# Nanobody variants against a RusA family endodeoxyribonuclease

The starting design is a 120-residue nanobody modelled against a RusA family crossover junction endodeoxyribonuclease from Enterococcaceae. All structures and outcomes are computed, with no affinity measurements behind them.

Target: MKKENTEKCCYAFLMAKAEGLRVTTPINLKITWYCKNKRKDKDNIAFGIKFILDGMIEARVIANDGWGEIANFEHRFEVDKDCPRIEIELEEEKC

Starting design: QVQLQESGGGSVQAGGSLRLSCVASGSISSIIRMDWYRQAPGKQRELVAGIRSNGGTSYGDFVKGRFTISRDNAKNTVYLQMDSLKPEDTAVYYCAALTAPTPRRLTFYWGHGTQVTVSS

Predicted structure:
């Protein structure tokens, strides 16, 4: 599961790079998790950020996930039984 | 938003075939990839096949040439042709879509799933 999830995220970010994704670090990573129901605890759901970060690194969107690359995370949790999904937004941090 | 509707699941004997369909609707112009995943009871969800907007395909290792993903752009439909089915292919099969309306905004969608049962 974990390796396959990282490969899915890597592929997603490679496709985004082909469509023009370019970021200058540090970035803010904003994730909205739309779940089918409330059965999973939010910390268990948010653990999925590990796969998103690993995928970004493998796709070379960012070099690492340290303090210099990731300014902050923002997690939002919603319920949408009919349209479960993950929305991911990358925002460059202004300095 | 994108809505995904799977169909074509059912019960077959080992060695048989099924064709799954996934119809995408809504804001579909930003879809850059569509996938099939499966999840058997007590198992983790795994990639079966994916197709990119440019037509490029990929498959999970366990597929070994038995399944084929294809797309009909006129119908906004992705198909999974499943041949030489085995009991271990029994699972719920999920359609998924990745959208990128802007380069920095990605959304990953899943359908409700369709059951495939393969009897020995």
């Amino acid at each position: 599961m974990k390796k396959e999830n990282t490969e899915k995220c890597c592929y997603a970010f490679l496709m985004a790079k082909a469509e023009g994704l370019r970021v200058t670090t540090p970035i803010n990573l904003k994730i909205t998790w739309y779940c089918k129901n409330k059965r999973k605890d939010k910390d268990n759901i948010a653990f999925g950020i590990k796969f998103i970060l690993d995928g970004m690194i493998e796709a070379r969107v960012i070099a690492n996930d340290g303090w210099g690359e990731i300014a902050n995370f923002e997690h939002r949790f919603e319920v949408d039984k009919d349209c479960p999904r993950i929305e991911i937004e990358l925002e460059e941090e202004k300095c | 938003q994108v809505q995904l509707q799977e169909s074509g699941g059912g019960s077959v004997q080992a060695g048989g075939s099924l064709r799954l369909s996934c119809v995408a609707s809504g804001s579909i112009s930003s879809i850059i990839r569509m996938d099939w995943y499966r999840q058997a009871p007590g198992k983790q969800r795994e990639l079966v096949a994916g197709i990119r907007s440019n037509g490029g395909t990929s498959y999970g290792d366990f597929v070994k040439g038995r399944f084929t993903i294809s797309r009909d752009n006129a119908k906004n439909t992705v198909y999974l042709q499943m041949d030489s089915l085995k009991p271990e292919d029994t699972a719920v099969y999920y359609c998924a879509a990745l959208t990128a309306p802007t380069p920095r905004r990605l959304t990953f969608y899943w359908g409700h799933g369709t059951q495939v049962t393969v009897s020995s």

Numbering is sequential along each chain, not an antibody scheme. The binder's CDR3 runs alongside a target strand, with R104, L106 and F108 forming backbone hydrogen bonds to target L90, I88 and I86. Binder I32, R33, R52 and L98 rest on a neighbouring helix, which carries target Y11, A12, M15 and E19.

## 1. Y109R

Binder Y109, in CDR3, lies against target C83 and R85. The arginine variant is predicted to be a far worse binder and is set aside. No reliable pose emerges, but losing the ring and placing a positive charge beside R85 could both be costly.

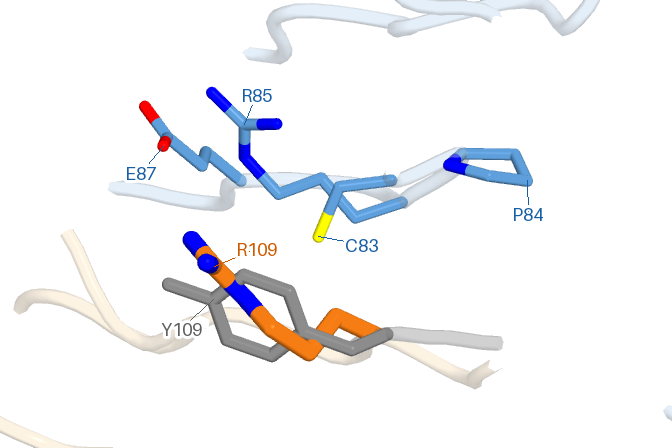
Y109R beside target C83, P84, R85 and E87, with the old side chain gray, the new one orange and target residues blue. In every panel, a dashed line is a polar contact in that particular model; a bond that most other predictions lack is treated as absent in the text.

## 2. L106V

Binder L106 contacts target F13 and A16 while its backbone pairs with I88. With valine, the modelled strength of binding shrinks, and leucine stays. The variant has no dependable placement; the shorter side chain may fail to reach the helix.

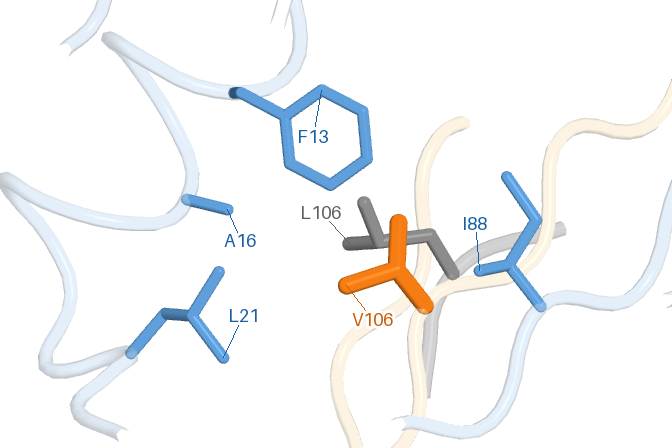
L106V with target F13, A16, L21 and I88.

## 3. L106Y

Tyrosine replaces the same leucine next to target F13 and A16. Predicted binding gets much worse, and the swap is dropped. The pose is again uncertain, though a large ring with a polar tip plausibly fits this nonpolar site poorly.

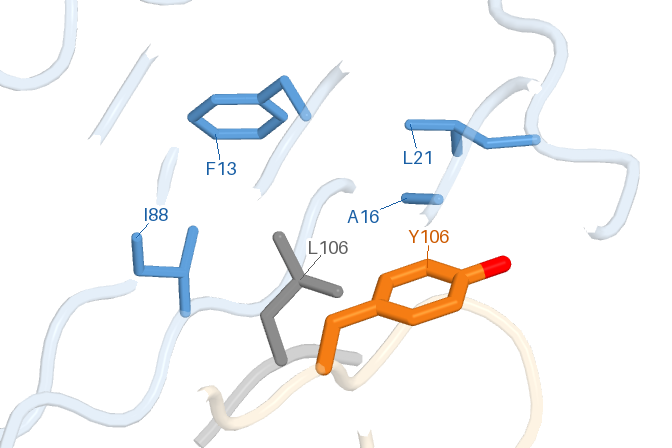
L106Y among target F13, A16, L21 and I88.

## 4. A100L

Binder A100, in CDR3, makes no lasting contact with the target. The computed call on leucine is better binding, making this the best design so far. L100 reaches target A16 and E19, probably covering helix surface that alanine leaves exposed.

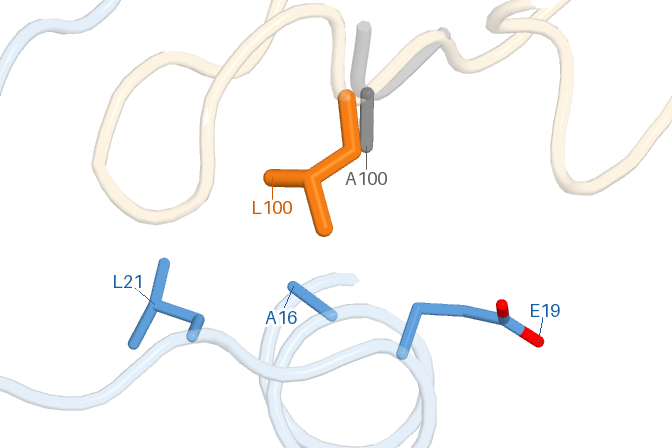
A100L near target A16, E19 and L21.

## 5. L100V

Valine replaces the new binder L100, which rests on target A16 and E19. Expected affinity falls relative to the best design so far, so leucine remains. V100 keeps A16 but loses E19, suggesting that reach matters here.

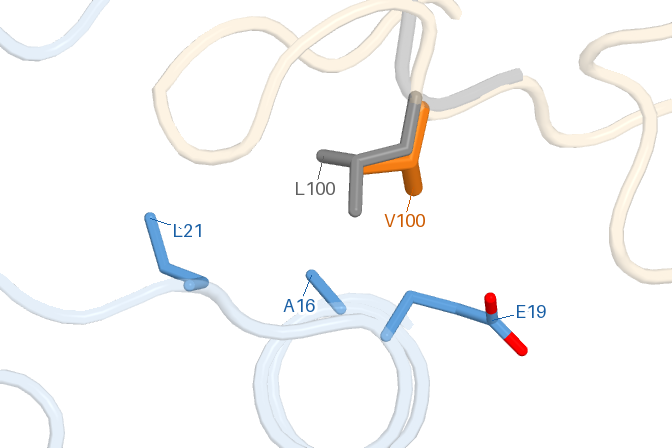
L100V with target A16, E19 and L21.

## 6. T107Y

Binder T107 sits against R85 and E87 on the target strand. The tyrosine variant is predicted to be a better binder and becomes the best design so far. Y107 contacts only E87, while binder L100 gains target L21 and binder R105 gains target E89. The benefit may come from the ring's broad face or from a better seated loop.

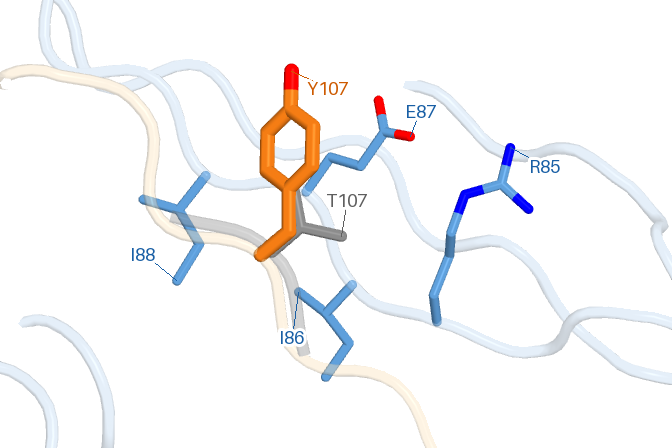
T107Y alongside target R85, I86, E87 and I88.

## 7. L106F

Phenylalanine takes the place of binder L106, the contact for target F13 and A16. The predicted strength of binding declines, and the swap is not kept. F106 preserves the backbone pairing and adds packing with target A12, I88 and L90. However, binder I32 leaves target E19 and binder R33 loses its hydrogen bond to target Y11, so the ring may fit only by disturbing other contacts.

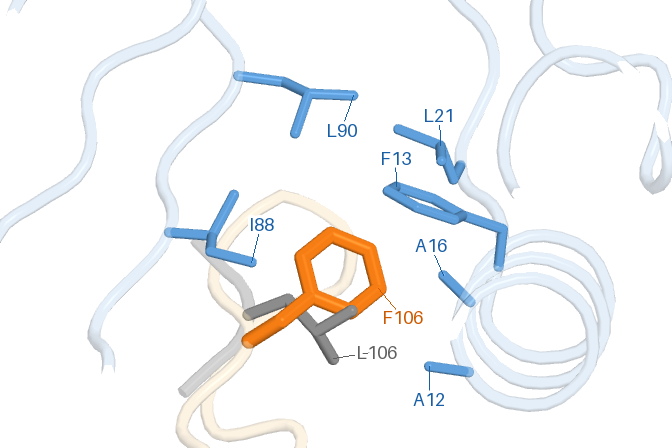
L106F amid target A12, F13, A16, L21, I88 and L90.

## 8. T102S

Binder T102, in CDR3, has no persistent target contact. With serine, modelled binding stays about where it was, and threonine is retained. S102 also stays clear of the target, which probably explains the indifference.

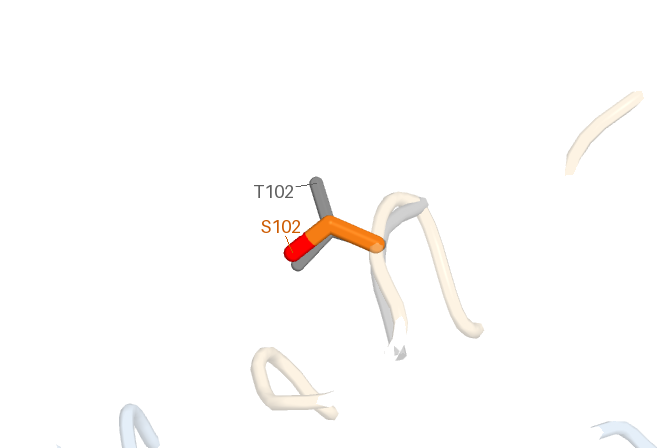
T102S, with no target residue close enough to be drawn.

## 9. R104N and F108I

Binder R104 contacts target V23 and forms a salt bridge with E92, while binder F108 pairs with the backbone of target I86. The computed call on this candidate is worse binding, and neither swap is kept. Both backbone pairings survive, but N104 loses V23 and E92 while adding a hydrogen bond to the L90 backbone. Either that exchange or the loss of the ring at 108 could be responsible.

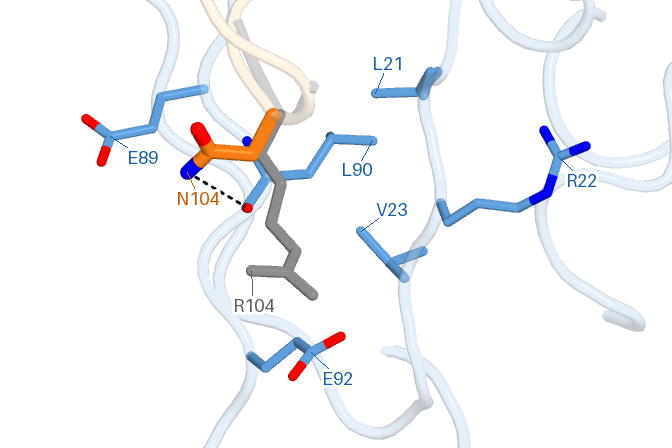
R104N with target L21, R22, V23, E89, L90 and E92.

## 10. I32E and Y109W

Binder I32, in CDR1, rests on target M15 and E19, and binder Y109 on target C83 and R85. Predicted affinity falls sharply, so both swaps are discarded. W109 retains the tyrosine's partners, whereas E32 loses its packing and brings a negative charge near E19. Repulsion is a plausible cause, although neither swap is tested alone.

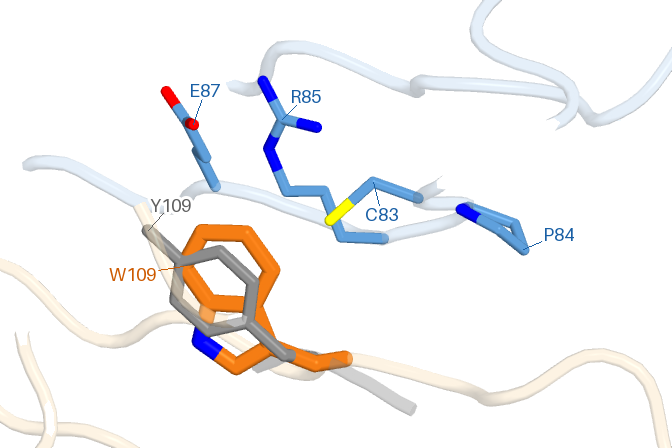
Y109W beside target C83, P84, R85 and E87.

## 11. L106M

Methionine is tried in place of binder L106, against target F13 and A16. The variant is predicted to be a worse binder, and leucine is again retained. M106 keeps F13 and the backbone pairing but trades A16 for A12. Taken with the other swaps here, this suggests that the site selects for leucine's shape as well as its hydrophobicity.

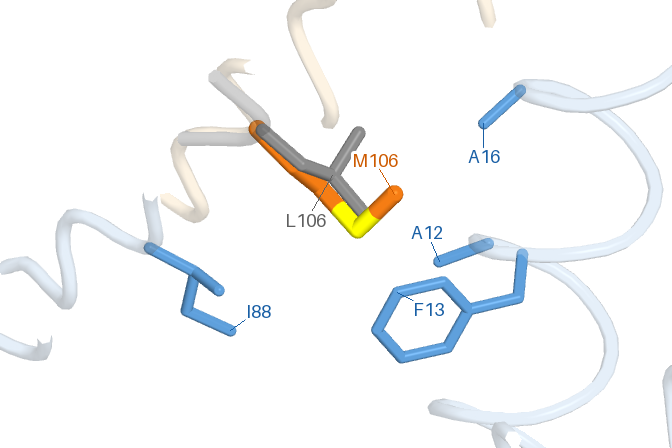
L106M with target A12, F13, A16 and I88.

## 12. R52Y and L100R

Binder R52, in CDR2, touches target M15, while binder L100 covers target A16, E19 and L21. For this candidate, the modelled strength of binding shrinks greatly, and it is set aside. The pose shifts: Y52 meets target Y11, R100 retains only E19, and binder R33 loses Y11. Reduced nonpolar packing may contribute, but the effects of the swaps cannot be separated here.

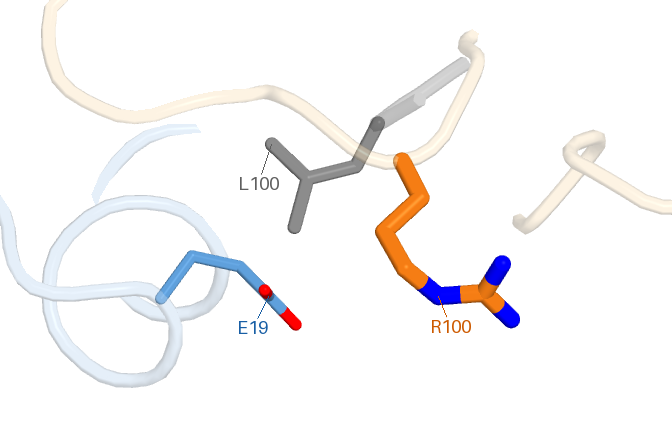
L100R near target E19, with the old binder laid onto the new pose.

## 13. N54S and L98D

Binder N54, in CDR2, has no stable target contact, and binder L98, in CDR3, rests on target A12. Predicted binding gets better, and both swaps enter the best design so far. S54 only grazes target Y11. D98 forms a salt bridge with target K8, as binder D35 now also does. Charge pairing is the likelier explanation, though no candidate isolates it.

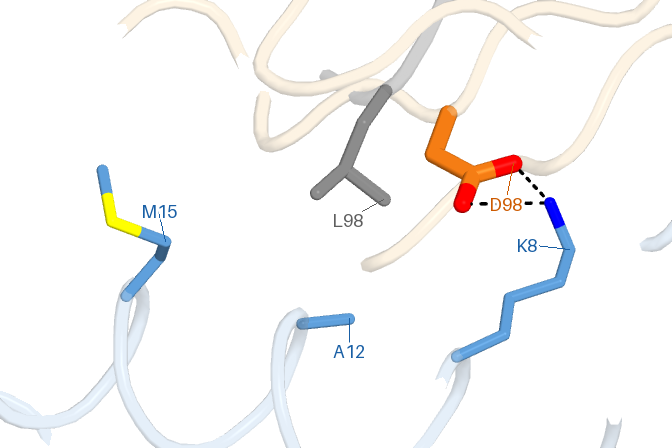
L98D with target K8, A12 and M15.

## 14. R104Y

Binder R104 forms a salt bridge with target E92 and hydrogen bonds to the backbones of R22 and L90. The computed call on tyrosine is little difference, so arginine stays. Y104 preserves those hydrogen bonds and lies against target L21, R22 and V23, packing that may offset the lost salt bridge.

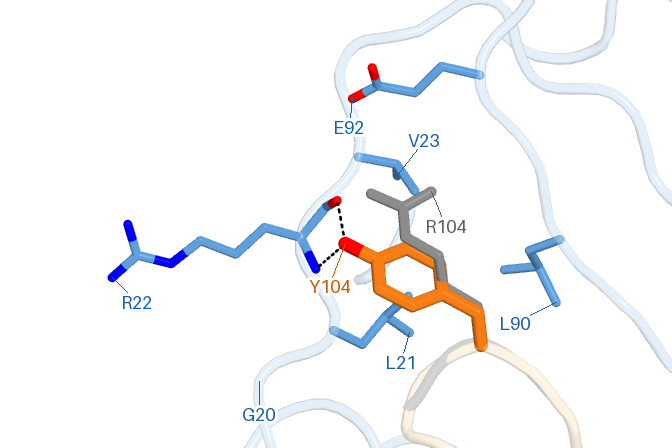
R104Y among target G20, L21, R22, V23, L90 and E92.

## 15. R33K

Binder R33, in CDR1, now leans on target Y11 without its original hydrogen bond. With lysine, expected affinity rises, giving a new best design so far. K33 still touches Y11. Elsewhere, binder L47 gains a backbone hydrogen bond to target E4, and binder R104 and F108 gain target L21 and K8, respectively. The slimmer side chain may ease seating, but its own contact does not explain the gain.

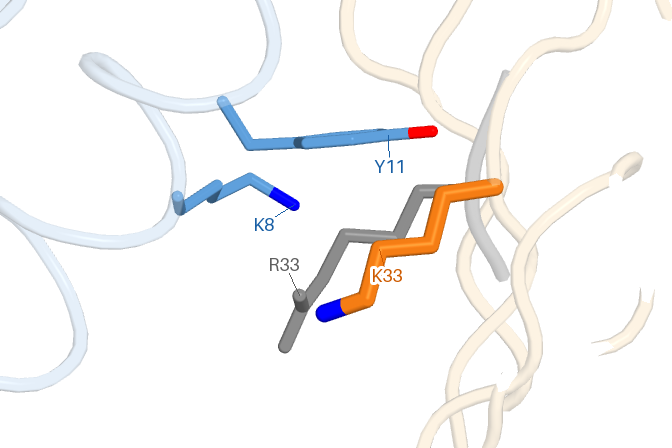
R33K near target K8 and Y11.

## 16. R105P and F108L

Binder R105 forms a salt bridge with target E89, and binder F108 nestles among target K8, C9, A12, I86 and I88. This candidate is predicted to be a far worse binder and is dropped. No trustworthy pose is obtained. Proline removes the charge and may distort the paired strand, while leucine may underfill the ring's site; either could matter.

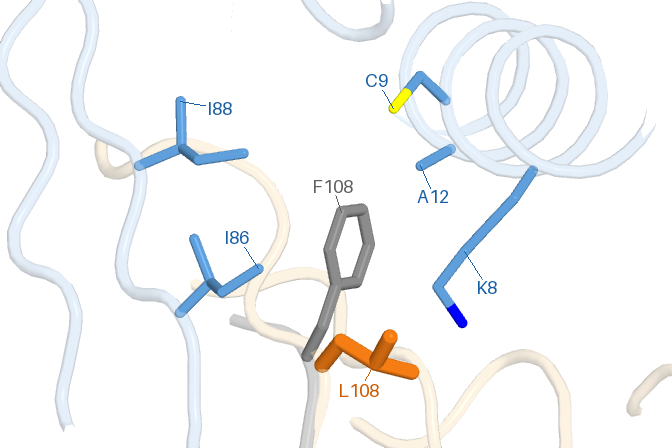
F108L with target K8, C9, A12, I86 and I88, the variant laid onto the earlier design's pose.

## 17. L100R

Arginine alone replaces binder L100, which now covers target M15, A16 and E19. The modelled strength of binding drops steeply, and leucine is kept. R100 gains a salt bridge with E19 but loses M15, and binder P103 leaves target E19 and L21. The ion pair apparently cannot make up for the lost packing.

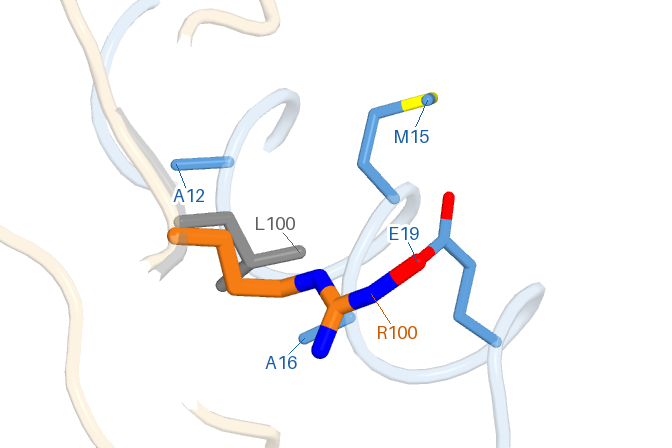
L100R beside target A12, M15, A16 and E19.

## The best design and what the target favors

The overall best is candidate 15, carrying R33K, N54S, L98D, A100L and T107Y. It has a confidently modelled interface and is predicted to bind far better than the start.

Final design: QVQLQESGGGSVQAGGSLRLSCVASGSISSIIKMDWYRQAPGKQRELVAGIRSSGGTSYGDFVKGRFTISRDNAKNTVYLQMDSLKPEDTAVYYCAADTLPTPRRLYFYWGHGTQVTVSS

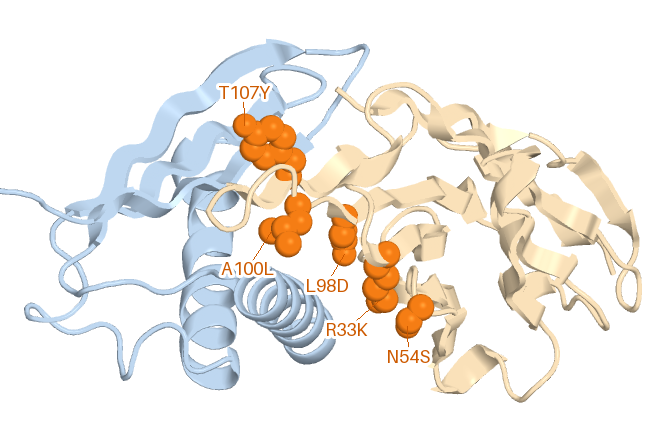
The final complex, with the target pale blue, the binder pale orange and side chains that differ from the start as orange spheres.

The predictions favor a CDR3 that pairs with the target strand through binder positions 104, 106 and 108 while covering the adjacent helix with nonpolar side chains. Leucine is preferred at 106, against target A12 and F13, and at 100, against target M15, A16 and E19. Tyrosine suits 107 and 109, and the candidates that replace F108 fare worse, though always alongside another swap.

Around this core, the models favor lysine at binder 33 against target Y11 and, more tentatively, aspartate at 98 joining D35 opposite target K8. Position 104 accepts arginine or tyrosine, and 102 tolerates serine.

They disfavor valine or arginine at binder 100, arginine at 109, and every replacement tried at 106. Paired swaps also caution against glutamate at 32, near target E19, and proline at 105.